Nanobody design against a Bacteroidota UDP-glucose 4-epimerase

The target was UDP-glucose 4-epimerase from Bacteroidota, possibly a single domain of it.

Target sequence: MKRVDATDKAKNLIQQLKEKHGDLMFYQAGGCCEGTQPQCFRKGEFYLRYKDVCIGTIEDIEFWVDKDLFEYWKHAHFELDVIDAIGAGGFSLEVPLGKTFKVNYRIFTQDEINLLDEVKLNT

Starting nanobody, numbered sequentially along the chain: QVQLVESGGGLVQAEGSLRLSCLVSGDVGIIYPMGWYRQAPGKQREFVARISRKGDTLYADSVRGRFTISKDNSKKTLYLQMGSLQPEDTAVYYCRLISRGDYWGQGTQVTVSS

Structure prediction before any mutation:
Amino acid sequence: MKRVDATDKAKNLIQQLKEKHGDLMFYQAGGCCEGTQPQCFRKGEFYLRYKDVCIGTIEDIEFWVDKDLFEYWKHAHFELDVIDAIGAGGFSLEVPLGKTFKVNYRIFTQDEINLLDEVKLNT
Amino acid sequence: QVQLVESGGGLVQAEGSLRLSCLVSGDVGIIYPMGWYRQAPGKQREFVARISRKGDTLYADSVRGRFTISKDNSKKTLYLQMGSLQPEDTAVYYCRLISRGDYWGQGTQVTVSS
């Protein structure tokens, strides 16, 4: 059972960004009251801390999560999506295109929990 | 705690230039993406430019070719060199850093007169 997946819109945007920027990475930072939006960078452009968690891949691109965020959300499925808005977005590669990556969350079922893929830790 | 302090704003004639600075304090340094947002009267805050850890830059289309973002890691300072300024560039300019937290400076006013 994958922990992270993407809509077709998100996959299409990822391919455009790959063509323009090469290898990519995603990072989801922790926040206490509002989740920060996931951000897309060139691979290695964002500093990963010891024990930050890779929860899986989308189109061969690693999706990294702050270690403290993962403790809150380890039983949630992340669906990467795209909206056509320049909100309070970050410094993500899609922002100049007038788009913003977002995550739709849902809680895994008990059957899904039993089948979850292993995570990878930054060591 | 991280603090961001902007400077270099002011009044300038159209076609003029300004250089904004943002001094970063705290323990994170400048190893995370940093950049500039701006807010004109009656408008929403908008992205201007950012620079990543490795020096990769992005610009809003409205400023591409006129503005240059840079950083000096040893001084923990982010810069925005603004050239060919137009009245439409009049705004409060905010320095922003996104690490594990989301940090904003207090802003510096830029006013471009015709």
């Amino acid at each position: 059972m994958k922990r992270v997946d993407a809509t077709d819109k998100a996959k299409n945007l990822i391919q455009q960004l790959k063509e323009k920027h090469g290898d990519l990475m995603f990072y989801q930072a922790g926040g206490c009251c509002e989740g920060t939006q996931p951000q897309c960078f060139r691979k290695g452009e964002f500093y990963l801390r010891y024990k930050d968690v890779c929860i899986g891949t989308i189109e061969d691109i690693e999706f990294w999560v702050d270690k403290d965020l993962f403790e809150y959300w380890k039983h949630a499925h992340f669906e990467l999506d795209v909206i056509d808005a320049i909100g309070a977005g970050g410094f993500s590669l899609e922002v100049p295109l007038g788009k913003t990556f977002k995550v739709n969350y849902r809680i895994f079922t008990q059957d899904e929990i039993n089948l979850l893929d292993e995570v990878k830790l930054n060591t | 705690q991280v603090q961001l302090v902007e400077s270099g704003g002011g009044l300038v004639q159209a076609e003029g230039s300004l250089r904004l600075s943002c001094l970063v304090s705290g323990d994170v340094g400048i190893i995370y993406p940093m950049g500039w947002y701006r807010q004109a009267p009656g408008k929403q805050r908008e992205f201007v430019a950012r620079i990543s850890r490795k020096g990769d830059t992005l610009y809003a289309d409205s400023v591409r070719g006129r503005f240059t973002i840079s950083k000096d890691n040893s001084k923990k300072t982010l810069y925005l060199q603004m050239g060919s300024l137009q009245p439409e560039d009049t705004a409060v300019y905010y320095c922003r850093l996104i690490s594990r937290g989301d940090y904003w400076g207090q802003g510096t006013q830029v006013t471009v007169s015709s």

All structures and mutation effects described here came from computational prediction, and none was measured.

The first candidate combined S52P and R53K in CDR2, and predicted binding was greatly reduced. In the starting nanobody, S52 had hydrogen-bonded to target E45, while R53 bonded to the backbone of target G44 and lay against target Y47. The variant could not be placed reliably on the target. Proline lacks serine's hydroxyl and constrains the backbone, and lysine has fewer hydrogen-bond donors than arginine, so either mutation could have been responsible.

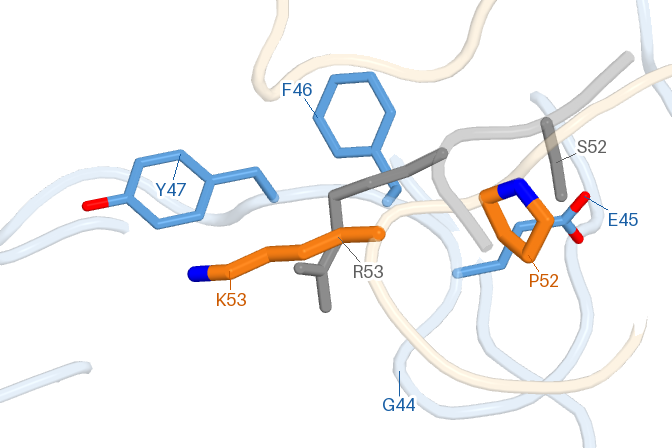
S52P and R53K near target G44, E45 and Y47, with old side chains in gray, new ones in orange and target residues in blue. These views use one predicted model apiece and draw its polar contacts as dashes; the discussion ignores those that don't recur across predictions.

R100N, in CDR3, was disfavored by the calculation. R100 had formed salt bridges with target D52 and D66 and a hydrogen bond with target Y27, despite sitting near the positive target R49. The binding mode became uncertain with asparagine, which was probably too short, and lacked the charge, to hold that acidic patch.

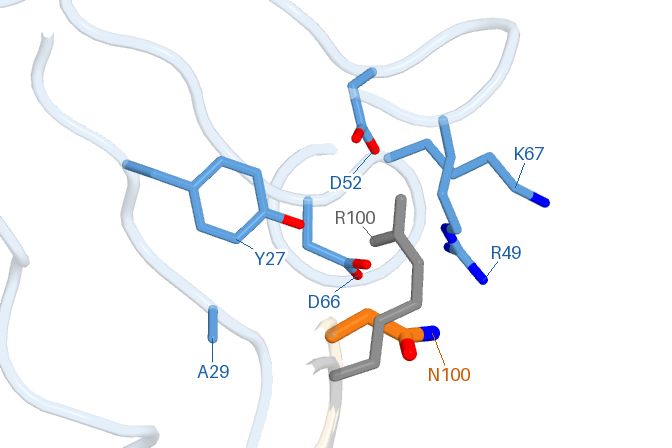
R100N with target Y27, R49, D52 and D66.

With Y32L in CDR1, predicted affinity fell sharply. The tyrosine had rested against target F46 and Y47, and no dependable complex emerged with leucine. Leucine kept hydrophobic character but offered neither a flat ring nor a polar group, which suggested that hydrophobicity alone was insufficient here.

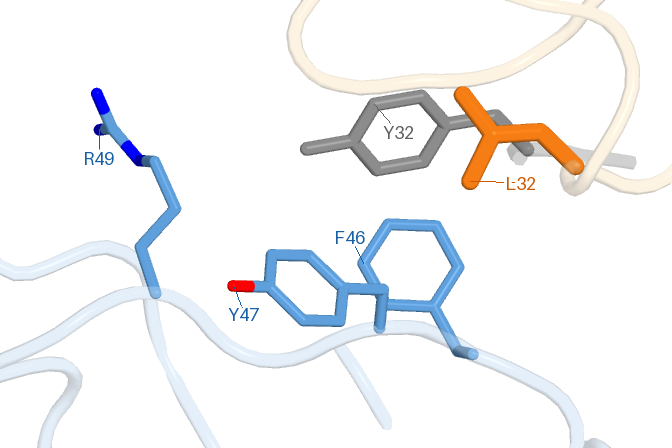
Y32L beside target F46, Y47 and R49.

P33F in CDR1 together with D102Y in CDR3 was predicted to bind much more tightly. F33 kept proline's contacts with target F41 and F91, though not with target F46, and brought a larger aromatic surface to them. D102 had made no lasting contact, whereas Y102 lay against target E34 and G35 and hydrogen-bonded to the latter's backbone. Binder R96 also gained a salt bridge with target E34, and the backbone of binder T57 bonded to target R42, while the bond from binder S52 to target E45 was lost. Both new rings plausibly helped, although this candidate could not separate them. It became the parent sequence.

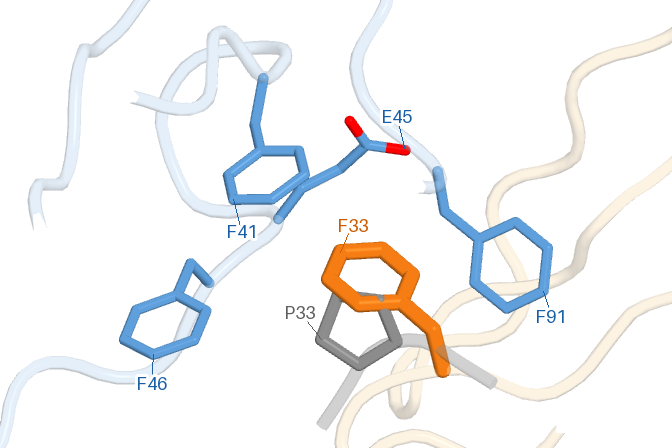
P33F among target F41, E45, F46 and F91.

Restoring proline with F33P while adding I98E in CDR3 was far inferior by the score. P33 still touched target F41 and F91, and E98 kept isoleucine's contact with target F91 while adding a hydrogen bond to target Q39. However, binder R50 lost its bond to the target F91 backbone, and binder T57 its bond to target R42. A smaller residue at 33 and a charge beside the aromatic patch may each have cost more than the new polar contacts returned.

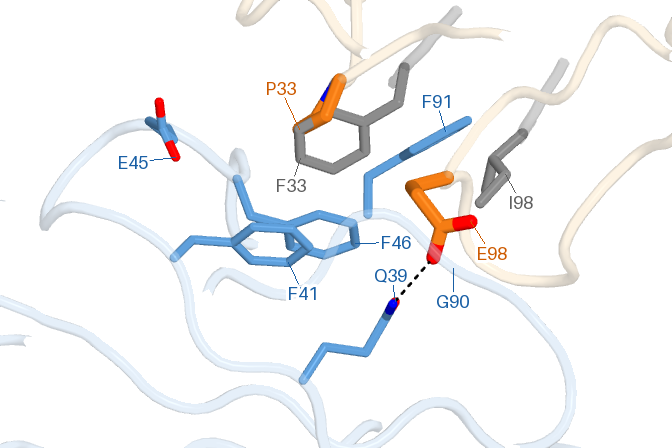
F33P and I98E with target Q39, F41, F46 and F91.

The binder mutation G35D, in CDR1, greatly reduced predicted binding. This glycine had only grazed target F91, and the variant had no well-defined position on the target. Glycine's lack of a side chain probably left room for the target's ring, whereas aspartate would have crowded it with a charge that was costly to bury.

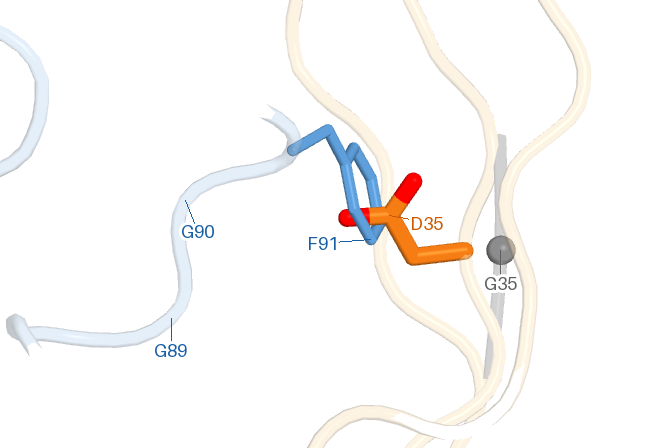
G35D, laid onto the parent's pose, near target G89, G90 and F91.

Predicted affinity rose with the pair Y32D and R100K. D32 preserved tyrosine's contact with target F46 and added a hydrogen bond to the target Y47 backbone and a salt bridge with target R49. The backbone of binder I30 also bonded to that arginine. R100 had no longer held a stable contact in the parent sequence, and K100 only brushed target R49. The contacts pointed to charge pairing at position 32 as the likelier source of the gain, though neither mutation was tested alone. Both were carried forward in the new parent sequence.

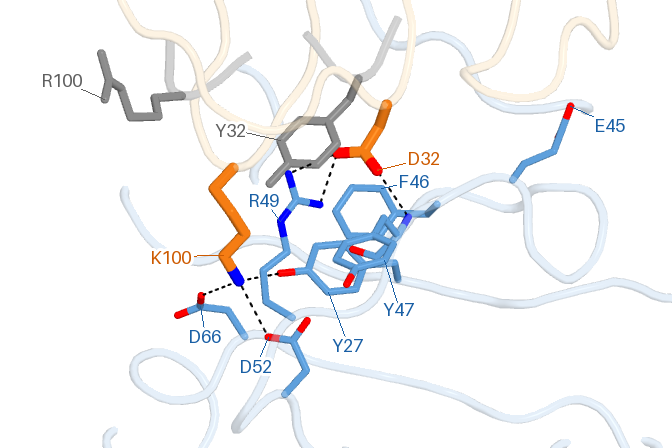
Y32D and R100K around target F46, Y47, R49, D52 and D66.

A candidate carrying F33P and the CDR2 mutation R50K was strongly disfavored by the calculation. F33 had contacted target F41, E45 and F91. R50 had formed a salt bridge with target E45, lain against target F91 and bonded to its backbone. The variant's placement was unreliable. Lysine retained the charge but perhaps could not bridge both partners as arginine's broad guanidinium group did, and the loss of the F33 ring may have contributed as well.

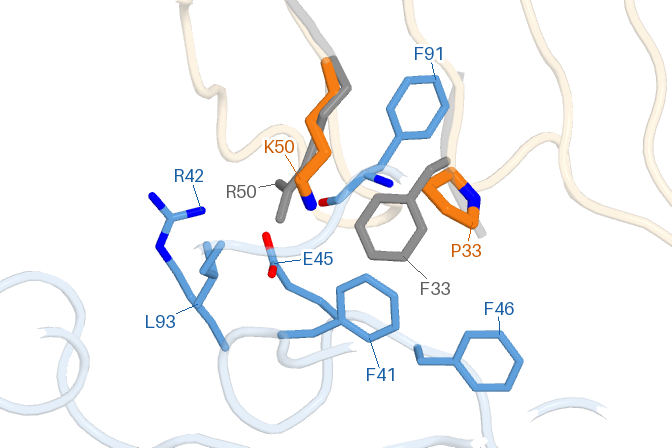
R50K and F33P, laid onto the parent's pose, with target F41, R42, E45 and F91.

D32Y with K100Y was predicted to bind more weakly. Y32 still touched target F46 but lost aspartate's salt bridge with target R49 and its bond to the target Y47 backbone. Binder I30 also let go of both residues. Y100 settled against target R49 more fully than lysine had, but this apparently did not replace the polar network around CDR1.

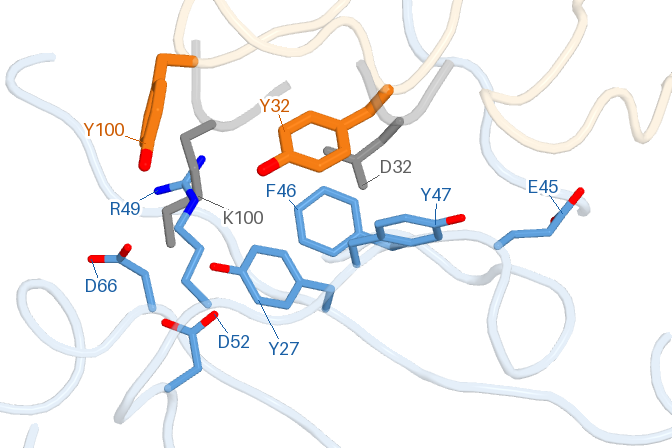
D32Y and K100Y near target F46, Y47 and R49.

Predicted binding was essentially unchanged by I30T in CDR1 plus Y59H in CDR2. T30 gave up isoleucine's contact with target Y47 and its backbone bond to target R49, and H59 lost tyrosine's faint contact with target P96. Elsewhere, binder D32 and Y102 lost hydrogen bonds, while binder D61 gained a salt bridge with target K20. The changes may have been minor or may have offset each other, and the parent sequence was retained.

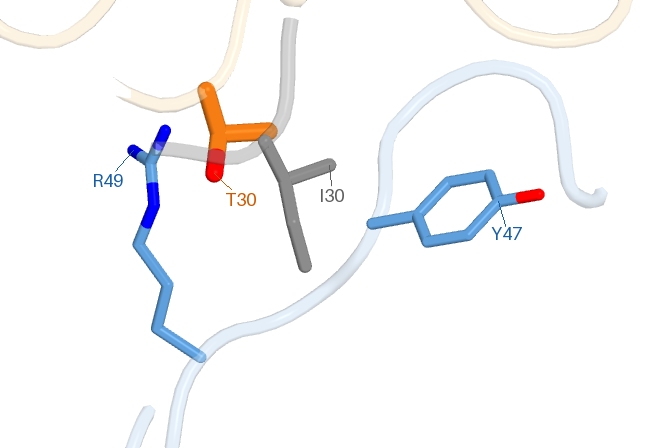
I30T next to target Y47 and R49.

When D56P in CDR2 was paired with Y102T, predicted affinity fell. Proline removed a negative charge close to target E45, which might have been expected to help, but it made only marginal contact with target R42 and E45. T102 touched target E34 in place of tyrosine's contacts with target A29 and G35 and its hydrogen bonds to target G35 and Q39. Threonine's short reach was a plausible cause, though a stiffened CDR2 could not be excluded.

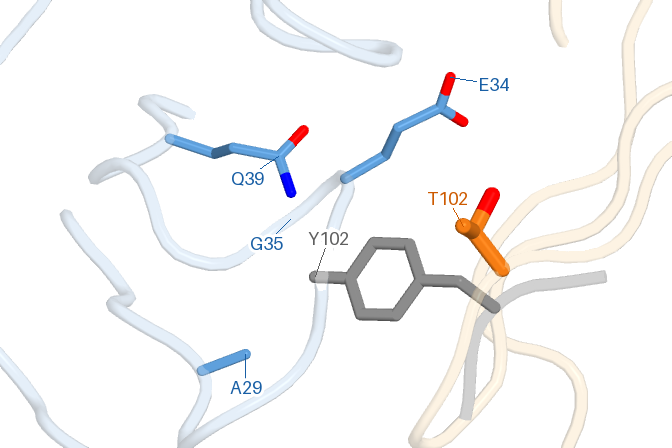
Y102T with target A29, E34, G35 and Q39.

The combination of D32Y and the CDR2 mutation K54F was inferior by the score. K54 had scarcely reached target G44, and now both F54 and Y32 leaned on target Y47, with Y32 also touching target F46. Yet the salt bridge to target R49 and the backbone bond to target Y47 disappeared, as did the bond from binder Y102 to target Q39. Extra aromatic contact at this edge seemed a poor exchange for those polar interactions.

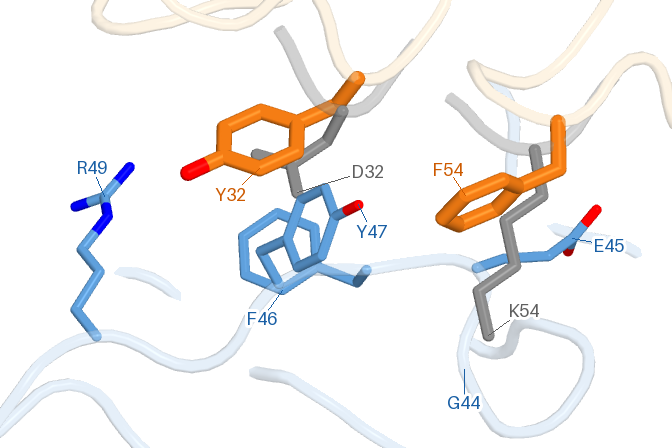
D32Y and K54F around target G44, F46, Y47 and R49.

R50I on its own was predicted to bind far more weakly, and the modelled complex became uncertain. Isoleucine could supply neither arginine's salt bridge with target E45 nor its bond to the target F91 backbone. Those interactions evidently mattered more than any repulsion between binder R50 and the nearby target R42.

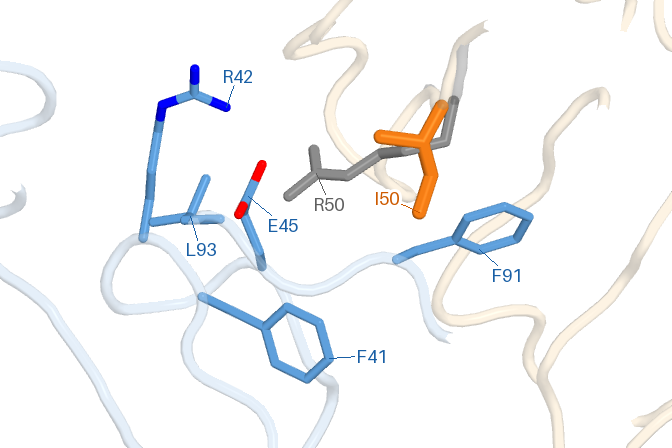
R50I, laid onto the parent's pose, among target F41, R42, E45 and F91.

Tested alone, I30T left predicted affinity about level. Threonine again lost contact with target Y47 and R49, and the hydrogen bonds from binder D32 to target Y47 and from binder Y102 to target Q39 again dropped out. The contacts did not explain why this cost so little, but position 30 appeared tolerant of a smaller, polar residue. The parent sequence kept I30.

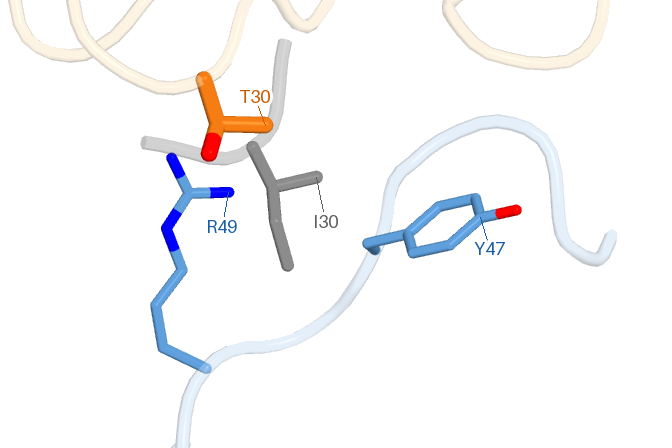
I30T beside target Y47 and R49.

The single mutation I98Y improved predicted binding. Isoleucine had touched only target F91, whereas tyrosine reached both target F46 and F91. Nearby, binder Y102 traded its contact with target A29 for closer packing against target E34 and Q39. The larger ring probably filled out the aromatic cluster and helped seat CDR3. This candidate became the parent sequence.

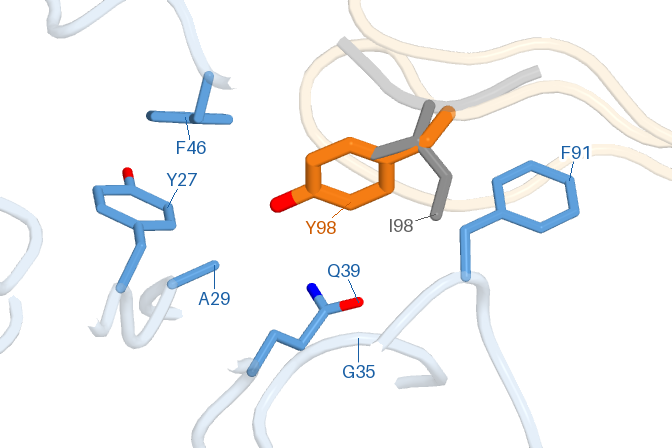
I98Y with target Q39, F46 and F91.

D32Y combined with Y98L was disfavored by the calculation. Y32 lay against target F46 and Y47 and hydrogen-bonded to target R49, but could not reproduce aspartate's salt bridge. L98 kept contact with target F91 while losing target F46, and the binder's framework residue F47 lost contact with target F91. Both the missing charge and the missing ring could have contributed.

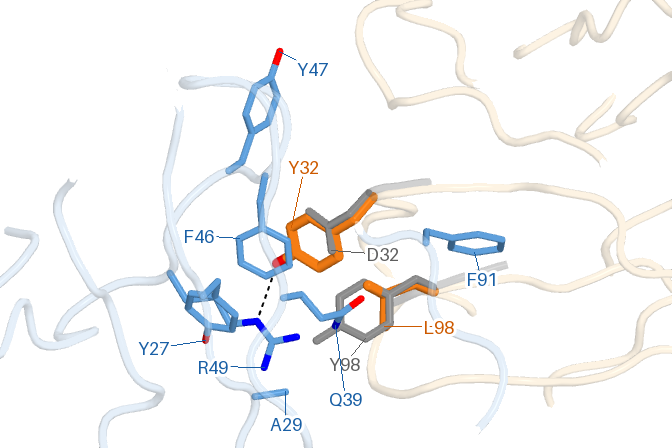
D32Y and Y98L near target F46, Y47, R49 and F91.

Predicted binding was reduced for Y98L with Y102R. Leucine again failed to reach target F46. Y102 had fitted against target E34, G35, Q39, G90 and F91, bonding to Q39 and the F91 backbone, whereas R102 only skimmed target A29, E34 and Q39. Arginine formed no salt bridge with target E34, suggesting that a flexible positive side chain was a poor substitute for the ring.

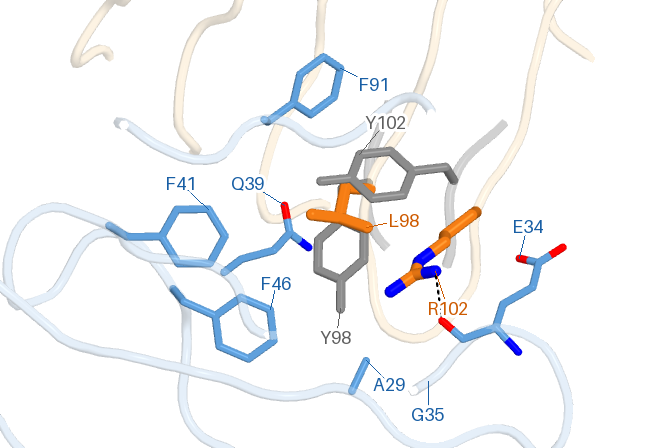
Y102R and Y98L with target E34, G35, Q39, F46 and F91.

Y102D, which restored the starting residue, was predicted to bind more weakly. Aspartate made no persistent contact, giving up all of tyrosine's packing and hydrogen bonds. It was probably too short, and its charge may have been unwelcome near target E34. As a single mutation, it showed that Y102 contributed to the prediction in its own right.

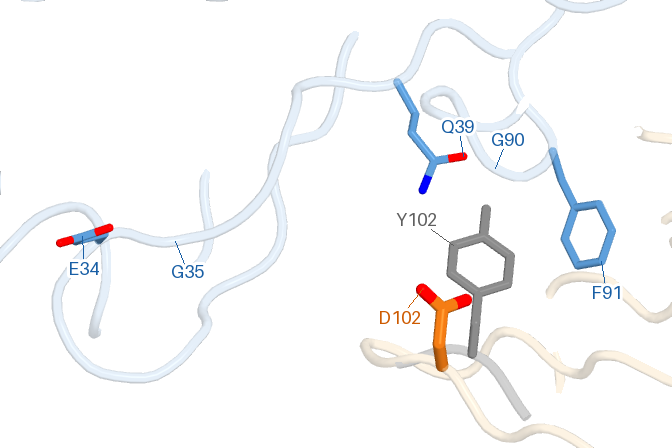
Y102D with target E34, G35, Q39, G90 and F91.

The best design overall was the I98Y candidate, which carried Y32D, P33F, I98Y, R100K and D102Y. It had a confidently modelled interface and was far superior to the starting nanobody by the score.

Final sequence: QVQLVESGGGLVQAEGSLRLSCLVSGDVGIIDFMGWYRQAPGKQREFVARISRKGDTLYADSVRGRFTISKDNSKKTLYLQMGSLQPEDTAVYYCRLYSKGYYWGQGTQVTVSS

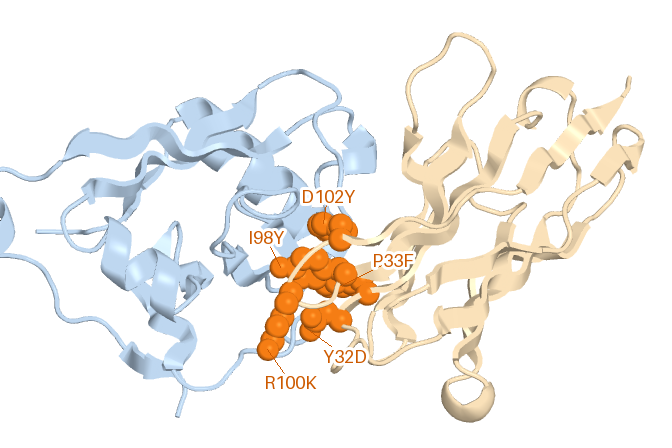
The whole final complex, with the target in pale blue, the binder in pale orange and side chains that differ from the start as orange spheres.

Overall, the predictions favored a binder that surrounded target F91, and the neighboring F41 and F46, with aromatic side chains. Tyrosines at binder positions 98 and 102 each had direct support, with Y102 also bonding to target Q39 and the F91 backbone. Phenylalanine at 33 was supported only in combinations. Binder Y37, F47, L58 and R96 completed this surface but were never varied.

Around that core, the predictions favored arginine at binder position 50, linking target E45 to the F91 backbone, and glycine over aspartate at 35. Aspartate at 32, facing target R49, was preferred to tyrosine, although always alongside another mutation. Positions 30 and 59 tolerated the substitutions tried. The calculations argued against leucine at 32, isoleucine at 50, asparagine replacing R100 and the S52P and R53K pair, and disfavored every candidate that removed the ring at 33, 98 or 102.